# Reading a nanobody interface with a DUF3349 protein

The target is a DUF3349 domain-containing protein from *Corynebacterium durum*. The site modelled for its nanobody binder spans several helices and adjoining loops, with a mixture of hydrophobic, polar and charged residues.

Target sequence: MPHQHTGDNIVTRAINWLRRGYPQGVPSHDNIAVLYVLKRHLSNEDIEAVIKEMIDASPQDSPTRRFTDKQIRDYIRHSAHQVPNPEDIERVKTRLAESGFPVE

Starting nanobody sequence: EVQVVESGGGLVQPGGSLRLSCAASGFTKPFATYNVGWYRQAPGNQHERVAIITWLNVTLYPDSVKGRFTISRDNAKNTGYLQMNSLKSEDTAVYYCAAWDTYGSPKAYWGQGTQVTVSS

Here is the predicted structure of the unmutated complex.
Amino acid sequence: MPHQHTGDNIVTRAINWLRRGYPQGVPSHDNIAVLYVLKRHLSNEDIEAVIKEMIDASPQDSPTRRFTDKQIRDYIRHSAHQVPNPEDIERVKTRLAESGFPVE
Amino acid sequence: EVQVVESGGGLVQPGGSLRLSCAASGFTKPFATYNVGWYRQAPGNQHERVAIITWLNVTLYPDSVKGRFTISRDNAKNTGYLQMNSLKSEDTAVYYCAAWDTYGSPKAYWGQGTQVTVSS
Repeated sequence: MPHQHTGDNIVTRAINWLRRGYPQGVPSHDNIAVLYVLKRHLSNEDIEAVIKEMIDASPQDSPTRRFTDKQIRDYIRHSAHQVPNPEDIERVKTRLAESGFPVE
Repeated sequence: EVQVVESGGGLVQPGGSLRLSCAASGFTKPFATYNVGWYRQAPGNQHERVAIITWLNVTLYPDSVKGRFTISRDNAKNTGYLQMNSLKSEDTAVYYCAAWDTYGSPKAYWGQGTQVTVSS
């Protein structure tokens, strides 16, 4: 009997890893490196789902005013063209490894 | 008590610029762990989300303001900002700042709003 693990499980785990690794918040300088490290283990679709969880958790969201999937994908695409500083990558890997994220 | 307060609204001519501020106080968790959003409401319209900056510093804008509005934050000052450039008459609205935690309780904290009027 086949067993199937959903992408929702990995998305929730990713958010929890980020919260544990960054209990004081992610410095603005680290955001590209965080996305870079996440992309090594999550698909673009899973990263999109992580961002949607942050946005759609607002209790004041209106269905007629939601950001589209295209807008989120465009952000991810533009961020993928930015090259993080190697020192930032290693700092982020260290923080996420301490929270249980599977880094290399 | 926990609150966010907007400032920086006013009257400006079309093509002009304004910078709105969202000052947070009384938060028990670091401000940097919250998402921040700017919303607006014009008479007769529903609330419109005009900018989001997540606690991962992901920024998102609807097409109506993209390229003209920039959201930012200074976590050391517990303050969010909305830079509004190339303002148009249709940008006239009350602008609200909100802060919320993705998985946390409590609900979003909303400011009282600041009026922006774009008129010749």

All structures and binding effects described here are predicted by computation, not measured in a laboratory. Residues are numbered sequentially along each chain, without an antibody numbering scheme. Every change is in the binder, and each mutant is compared with the current lead, initially the starting nanobody.

## CDR2 and its CDR1 neighbours

The CDR2 change T59P is predicted to be tolerated, with no gain, so the current lead stays. Binder Thr59 only grazes target Tyr75, and proline makes no lasting contact, suggesting that this side chain contributes little.

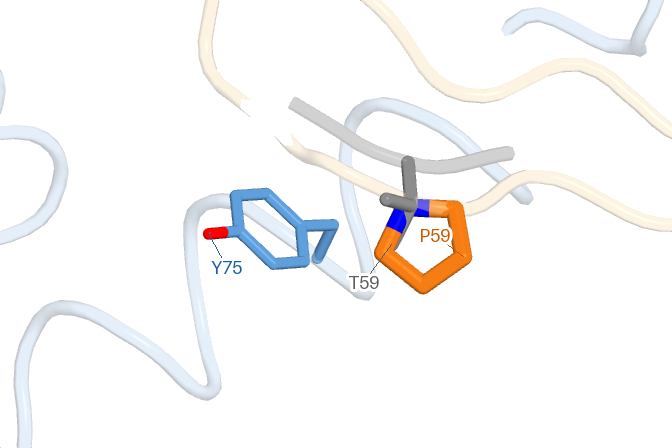
T59P beside target Tyr75, with the old side chain in gray, the new one in orange and target residues in blue. Throughout, dashed lines are the polar contacts of just the one model drawn; the discussion ignores those that don't recur across predictions.

Together, T54R and T59V are expected to hurt binding. Binder Thr54 rests against target Met54, where a long, charged arginine may fit poorly. The mutant cannot be placed reliably on the target, however, and the valine could share the blame.

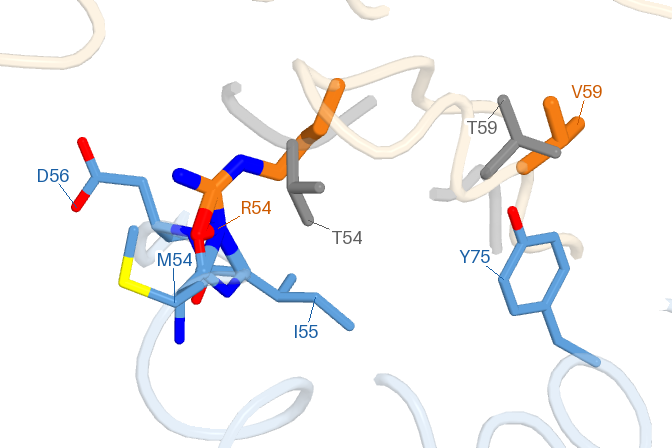
T54R and T59V with target Met54, Ile55, Asp56 and Tyr75.

With T33S and Y61W, predicted binding is reduced. Binder Thr33 in CDR1 touches target Gln24, while binder Tyr61 skims target Phe67 and Gln71. Losing a methyl group or enlarging the ring might disturb the fit, but the mutant's position is too uncertain to tell.

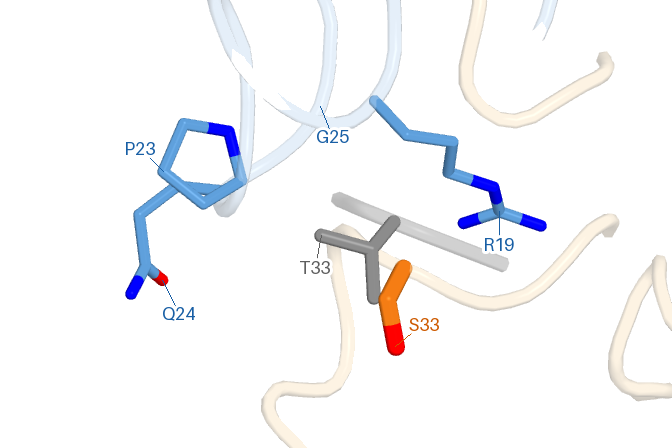
T33S near target Arg19, Pro23, Gln24 and Gly25.

The pair W55Y and L56Q is predicted to be damaging. Binder Trp55 lies across target Leu18, Arg19, Val26 and Met54, and binder Leu56 also meets that leucine and methionine. No dependable complex emerges for the mutant; plausibly, a smaller ring and a polar amide cover this largely hydrophobic patch less well.

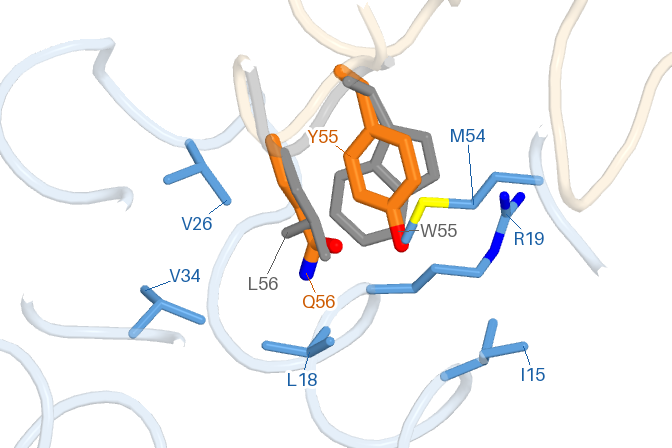
W55Y and L56Q laid onto the earlier design's pose, near target Leu18, Arg19, Val26 and Met54.

Combining I52Y with N57S is expected to hurt. Binder Ile52 sits against target Ile55 and Phe67, while binder Asn57 hydrogen-bonds to the backbone of target Val26. Tyrosine may crowd the first site, or serine may fall short at the second, though the mutant has no clear placement to confirm either idea.

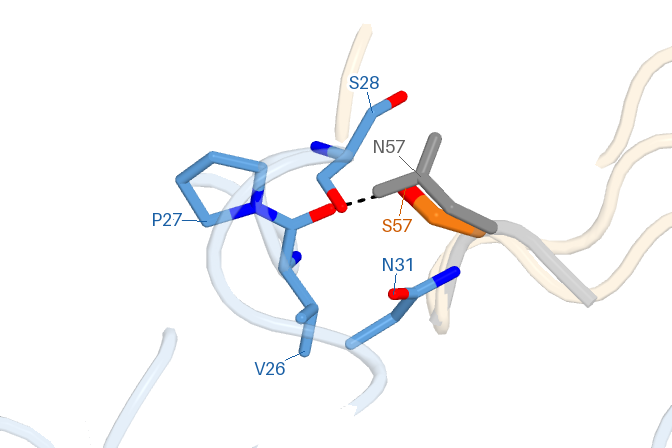
N57S with target Val26, Pro27, Ser28 and Asn31.

V58I leaves predicted binding essentially unchanged and is not carried forward. Valine and isoleucine both contact target Ile51 and Tyr75, so there seems to be room for the extra carbon. Elsewhere, binder Trp100 loses its hydrogen bond to the backbone of target Met54, at no evident net cost.

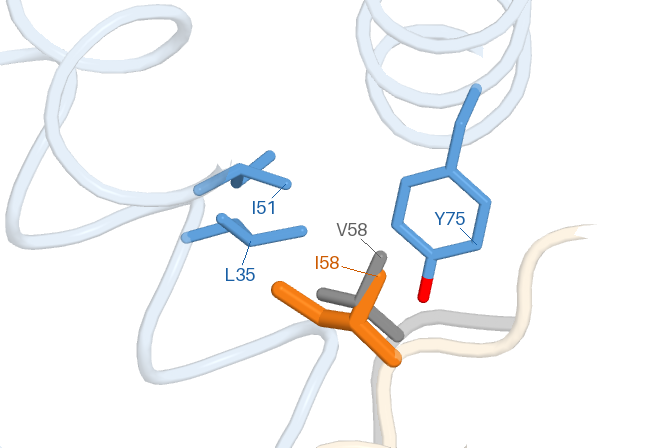
V58I among target Leu35, Ile51 and Tyr75.

In CDR1, N35V is predicted to be damaging. Binder Asn35 only brushes target Met54, and the mutant has no reliable bound arrangement, so the contacts do not explain this result.

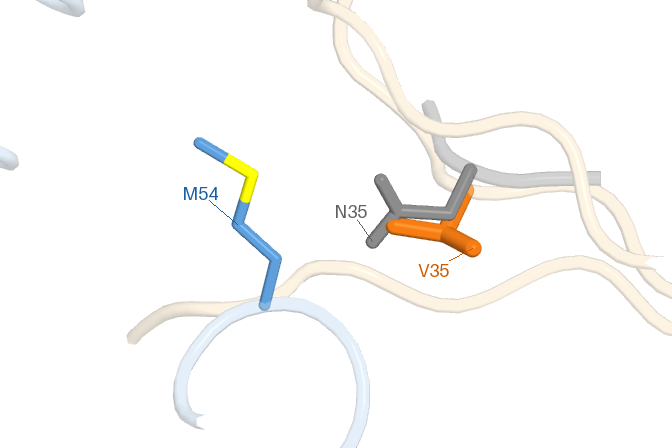
N35V beside target Met54.

## Around target Val26 and Met54

Predicted binding is improved by L56T with A108T, and this mutant becomes the current lead. In CDR2, Thr56 keeps the contact with target Met54 but touches target Val26 in place of Leu18. In CDR3, Ala108 lies against target Pro59, whereas Thr108 makes a backbone hydrogen bond to target Asp61.

Other contacts shift too. Binder Trp55 trades its packing against target Val26 for a hydrogen bond between their backbones, and binder Thr102 gains one to the backbone of target Met54. Binder Arg49 loses its salt bridge to target Asp61, and binder Thr54 parts from target Met54. The interface appears to resettle, and neither change can be credited alone.

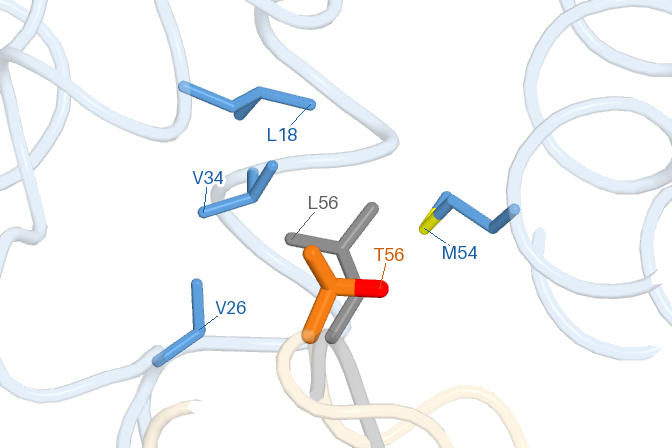
L56T with target Leu18, Val26, Val34 and Met54.

On this background, T54S with T56F is expected to hurt. Binder Ser54 reaches target Ile55, where threonine has no stable partner, and binder Phe56 adds target Ile51 to the contacts with Val26 and Met54. However, binder Asn57 no longer nestles against target Asn31. The new contacts may come at the price of a displaced CDR2 loop.

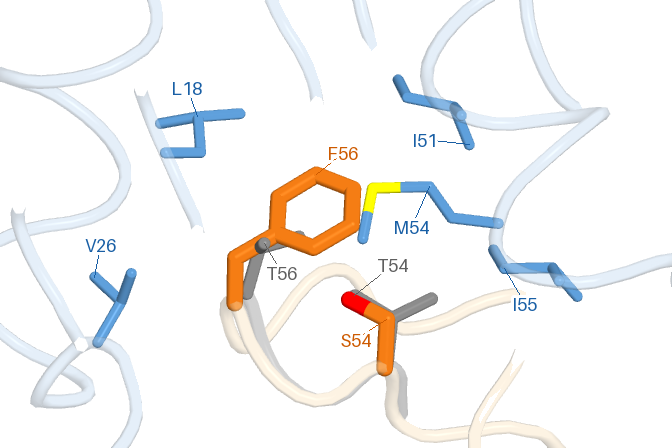
T54S and T56F near target Val26, Ile51, Met54 and Ile55.

N57I is predicted to be severely damaging. Binder Asn57 hydrogen-bonds to the backbone of target Val26, lies against target Ser28 and Asn31, and bonds to the latter through its own backbone. With isoleucine, no convincing complex forms. Its side chain cannot hydrogen-bond, and the earlier serine mutant is consistent with a need for both the amide's polarity and its reach.

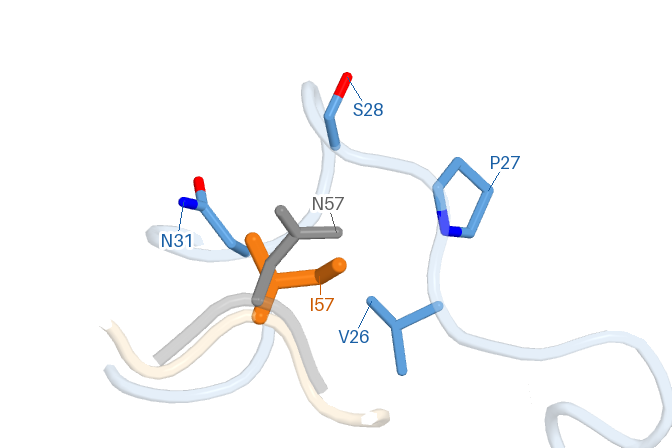
N57I with target Val26, Pro27, Ser28 and Asn31.

## CDR1, CDR3 and the target's loops

A32G is expected to help, and it joins L56T and A108T in the current lead. Alanine and glycine both make only glancing contact with target Gln24 and Gly25, so the contacts offer no explanation. Glycine may let CDR1 adopt a more comfortable backbone shape.

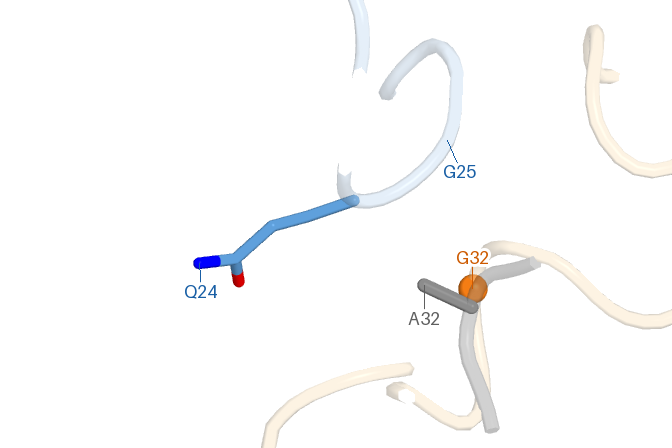
A32G beside target Gln24 and Gly25.

With G32P and T56R, predicted binding is sharply reduced. Proline restricts the backbone beside target Gln24 and Gly25, while arginine brings bulk and charge toward target Val26 and Met54. Either could explain why this mutant finds no well-defined position.

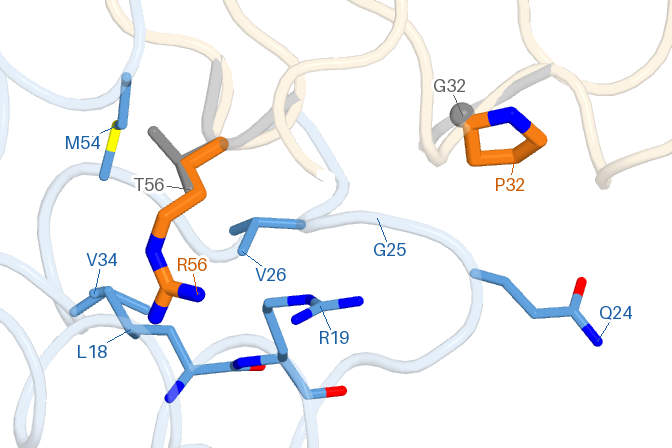
G32P and T56R laid onto the earlier design's pose, near target Gln24, Gly25, Val26 and Met54.

The CDR3 change W100I is predicted to be highly advantageous and is added to the current lead. Binder Trp100 touches target Ser58, whereas the smaller isoleucine meets both Ser58 and Pro59. Target Arg19 gains hydrogen bonds from binder Thr102 and the backbone of binder Thr33, and binder Pro106 settles against target Ala57.

In exchange, binder Thr102 gives up its bond to the backbone of target Met54, and binder Tyr103 leaves target Ile15. A reasonable inference is that a compact hydrophobic side chain suits this loop better than a broad ring, letting its neighbours find better positions.

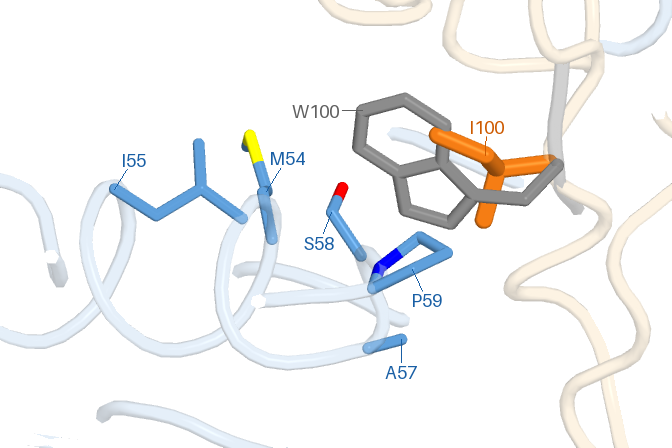
W100I with target Met54, Ile55, Ala57, Ser58 and Pro59.

G32K is expected to hurt badly. Binder Gly32 sits at the fringe of target Gln24 and Gly25, and with lysine the complex becomes uncertain. Taken with the alanine and proline results, this suggests that CDR1 benefits from minimal size or backbone freedom here.

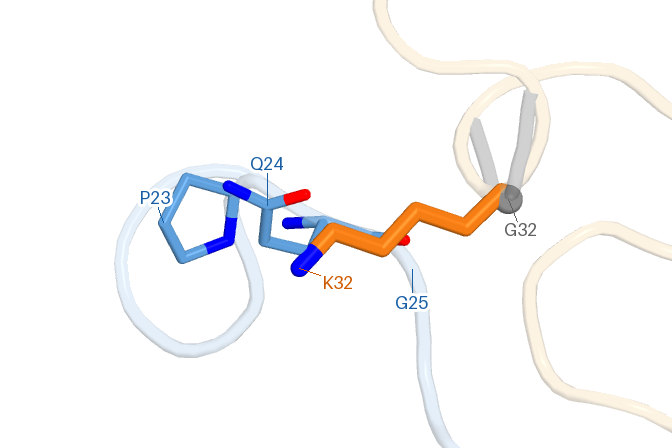
G32K laid onto the earlier design's pose, beside target Pro23, Gln24 and Gly25.

## The hydrophobic surface and target Arg19

For I52Y alone, predicted binding is greatly reduced. Binder Ile52 fits against target Ile55 and Phe67, and the tyrosine mutant has no trustworthy placement. A larger ring with a polar tip probably cannot fit this hydrophobic spot, in keeping with the earlier pairing with N57S.

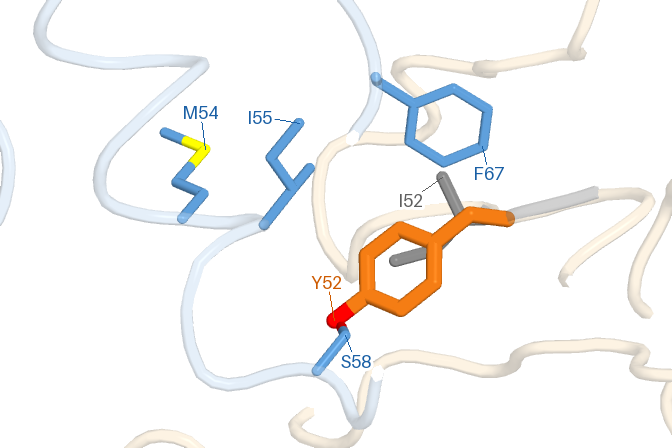
I52Y laid onto the earlier design's pose, near target Met54, Ile55, Ser58 and Phe67.

Y103D in CDR3 is predicted to be tolerated, without displacing the current lead. Like tyrosine, aspartate lies against target Arg19, and it adds a salt bridge. Meanwhile, binder Thr33 loses its backbone hydrogen bond to the same arginine. That loss, or the cost of stripping water from the charges, may cancel the gain.

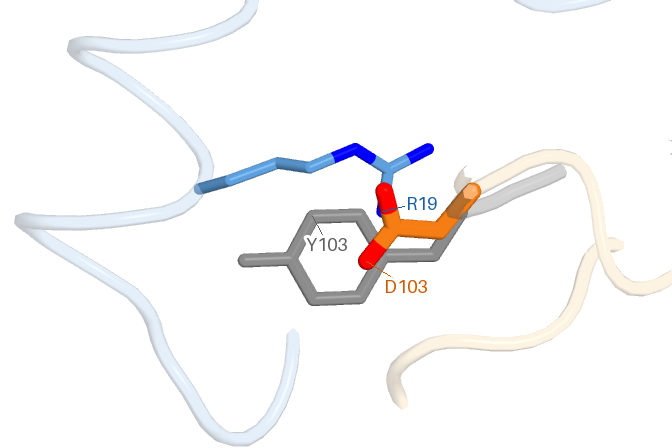
Y103D beside target Arg19.

By itself, T56R is predicted to be very damaging. Binder Thr56 contacts target Val26 and Met54, nonpolar side chains that offer arginine no countercharge. The mutant cannot be positioned with confidence, but a mismatch of size or charge seems likely and could also account for the result with G32P.

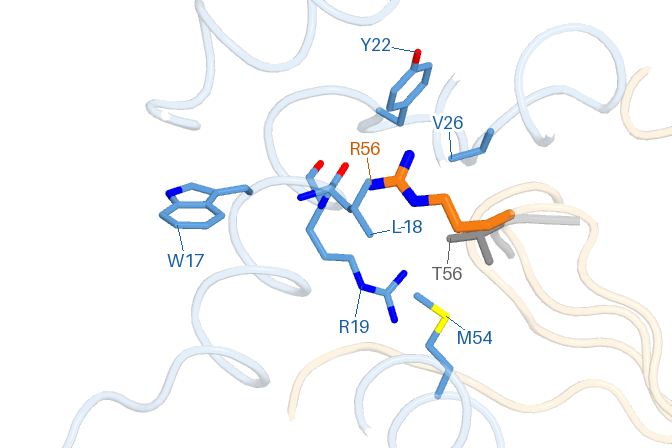
T56R laid onto the earlier design's pose, near target Leu18, Arg19, Val26 and Met54.

Pairing T56F with S105G is expected to hurt greatly. Binder Phe56 again reaches target Ile51 as well as Val26 and Met54, while binder position 105 has no persistent contact as serine or glycine. Farther away, binder Thr33 loses its bond to target Arg19, and binder Thr108 loses contact with target Pro59. Both phenylalanine mutants shed contacts elsewhere, suggesting that the ring shifts the binder, although neither isolates that change.

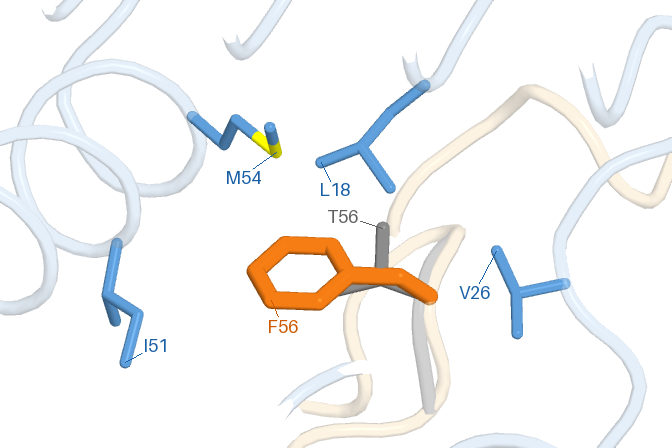
T56F with target Leu18, Val26, Ile51 and Met54.

## The interface as a whole

The best design in the series carries A32G, L56T, W100I and A108T. Its predicted binding is greatly improved over the start, and its interface is modelled with confidence.

Final nanobody sequence: EVQVVESGGGLVQPGGSLRLSCAASGFTKPFGTYNVGWYRQAPGNQHERVAIITWTNVTLYPDSVKGRFTISRDNAKNTGYLQMNSLKSEDTAVYYCAAIDTYGSPKTYWGQGTQVTVSS

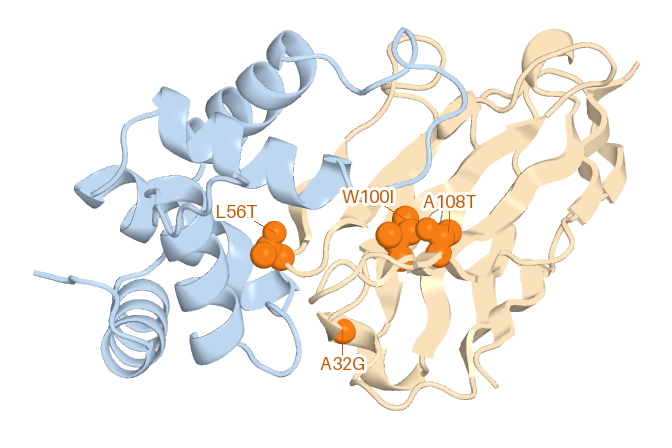
The whole final complex, with the target in pale blue, the binder in pale orange and the side chains that differ from the start as orange spheres.

The predictions favor a hydrophobic core built on CDR2. Binder Ile52 and Leu60 cover target Ile55 and Phe67, valine or isoleucine at binder position 58 meets target Tyr75, and binder Trp55 spans target Leu18, Arg19 and Met54. Leu60 is never varied and Trp55 changes only in a pair, so their roles rest mainly on modelled contacts. Beside them, the preferred binder residues are a compact threonine at 56 and an asparagine at 57 that can hydrogen-bond to the target backbone.

Around this core, the predictions favor glycine at binder position 32, asparagine at 35, and isoleucine at 100 against target Ser58 and Pro59. Binder Thr108 also meets that proline, while binder Thr33 and Thr102 hydrogen-bond to target Arg19. The binder changes to avoid are tyrosine at 52, arginine and probably phenylalanine at 56, lysine at 32, and branched hydrophobic replacements for Asn35 or Asn57. A new contact or salt bridge should always be weighed against what the rest of the modelled interface loses.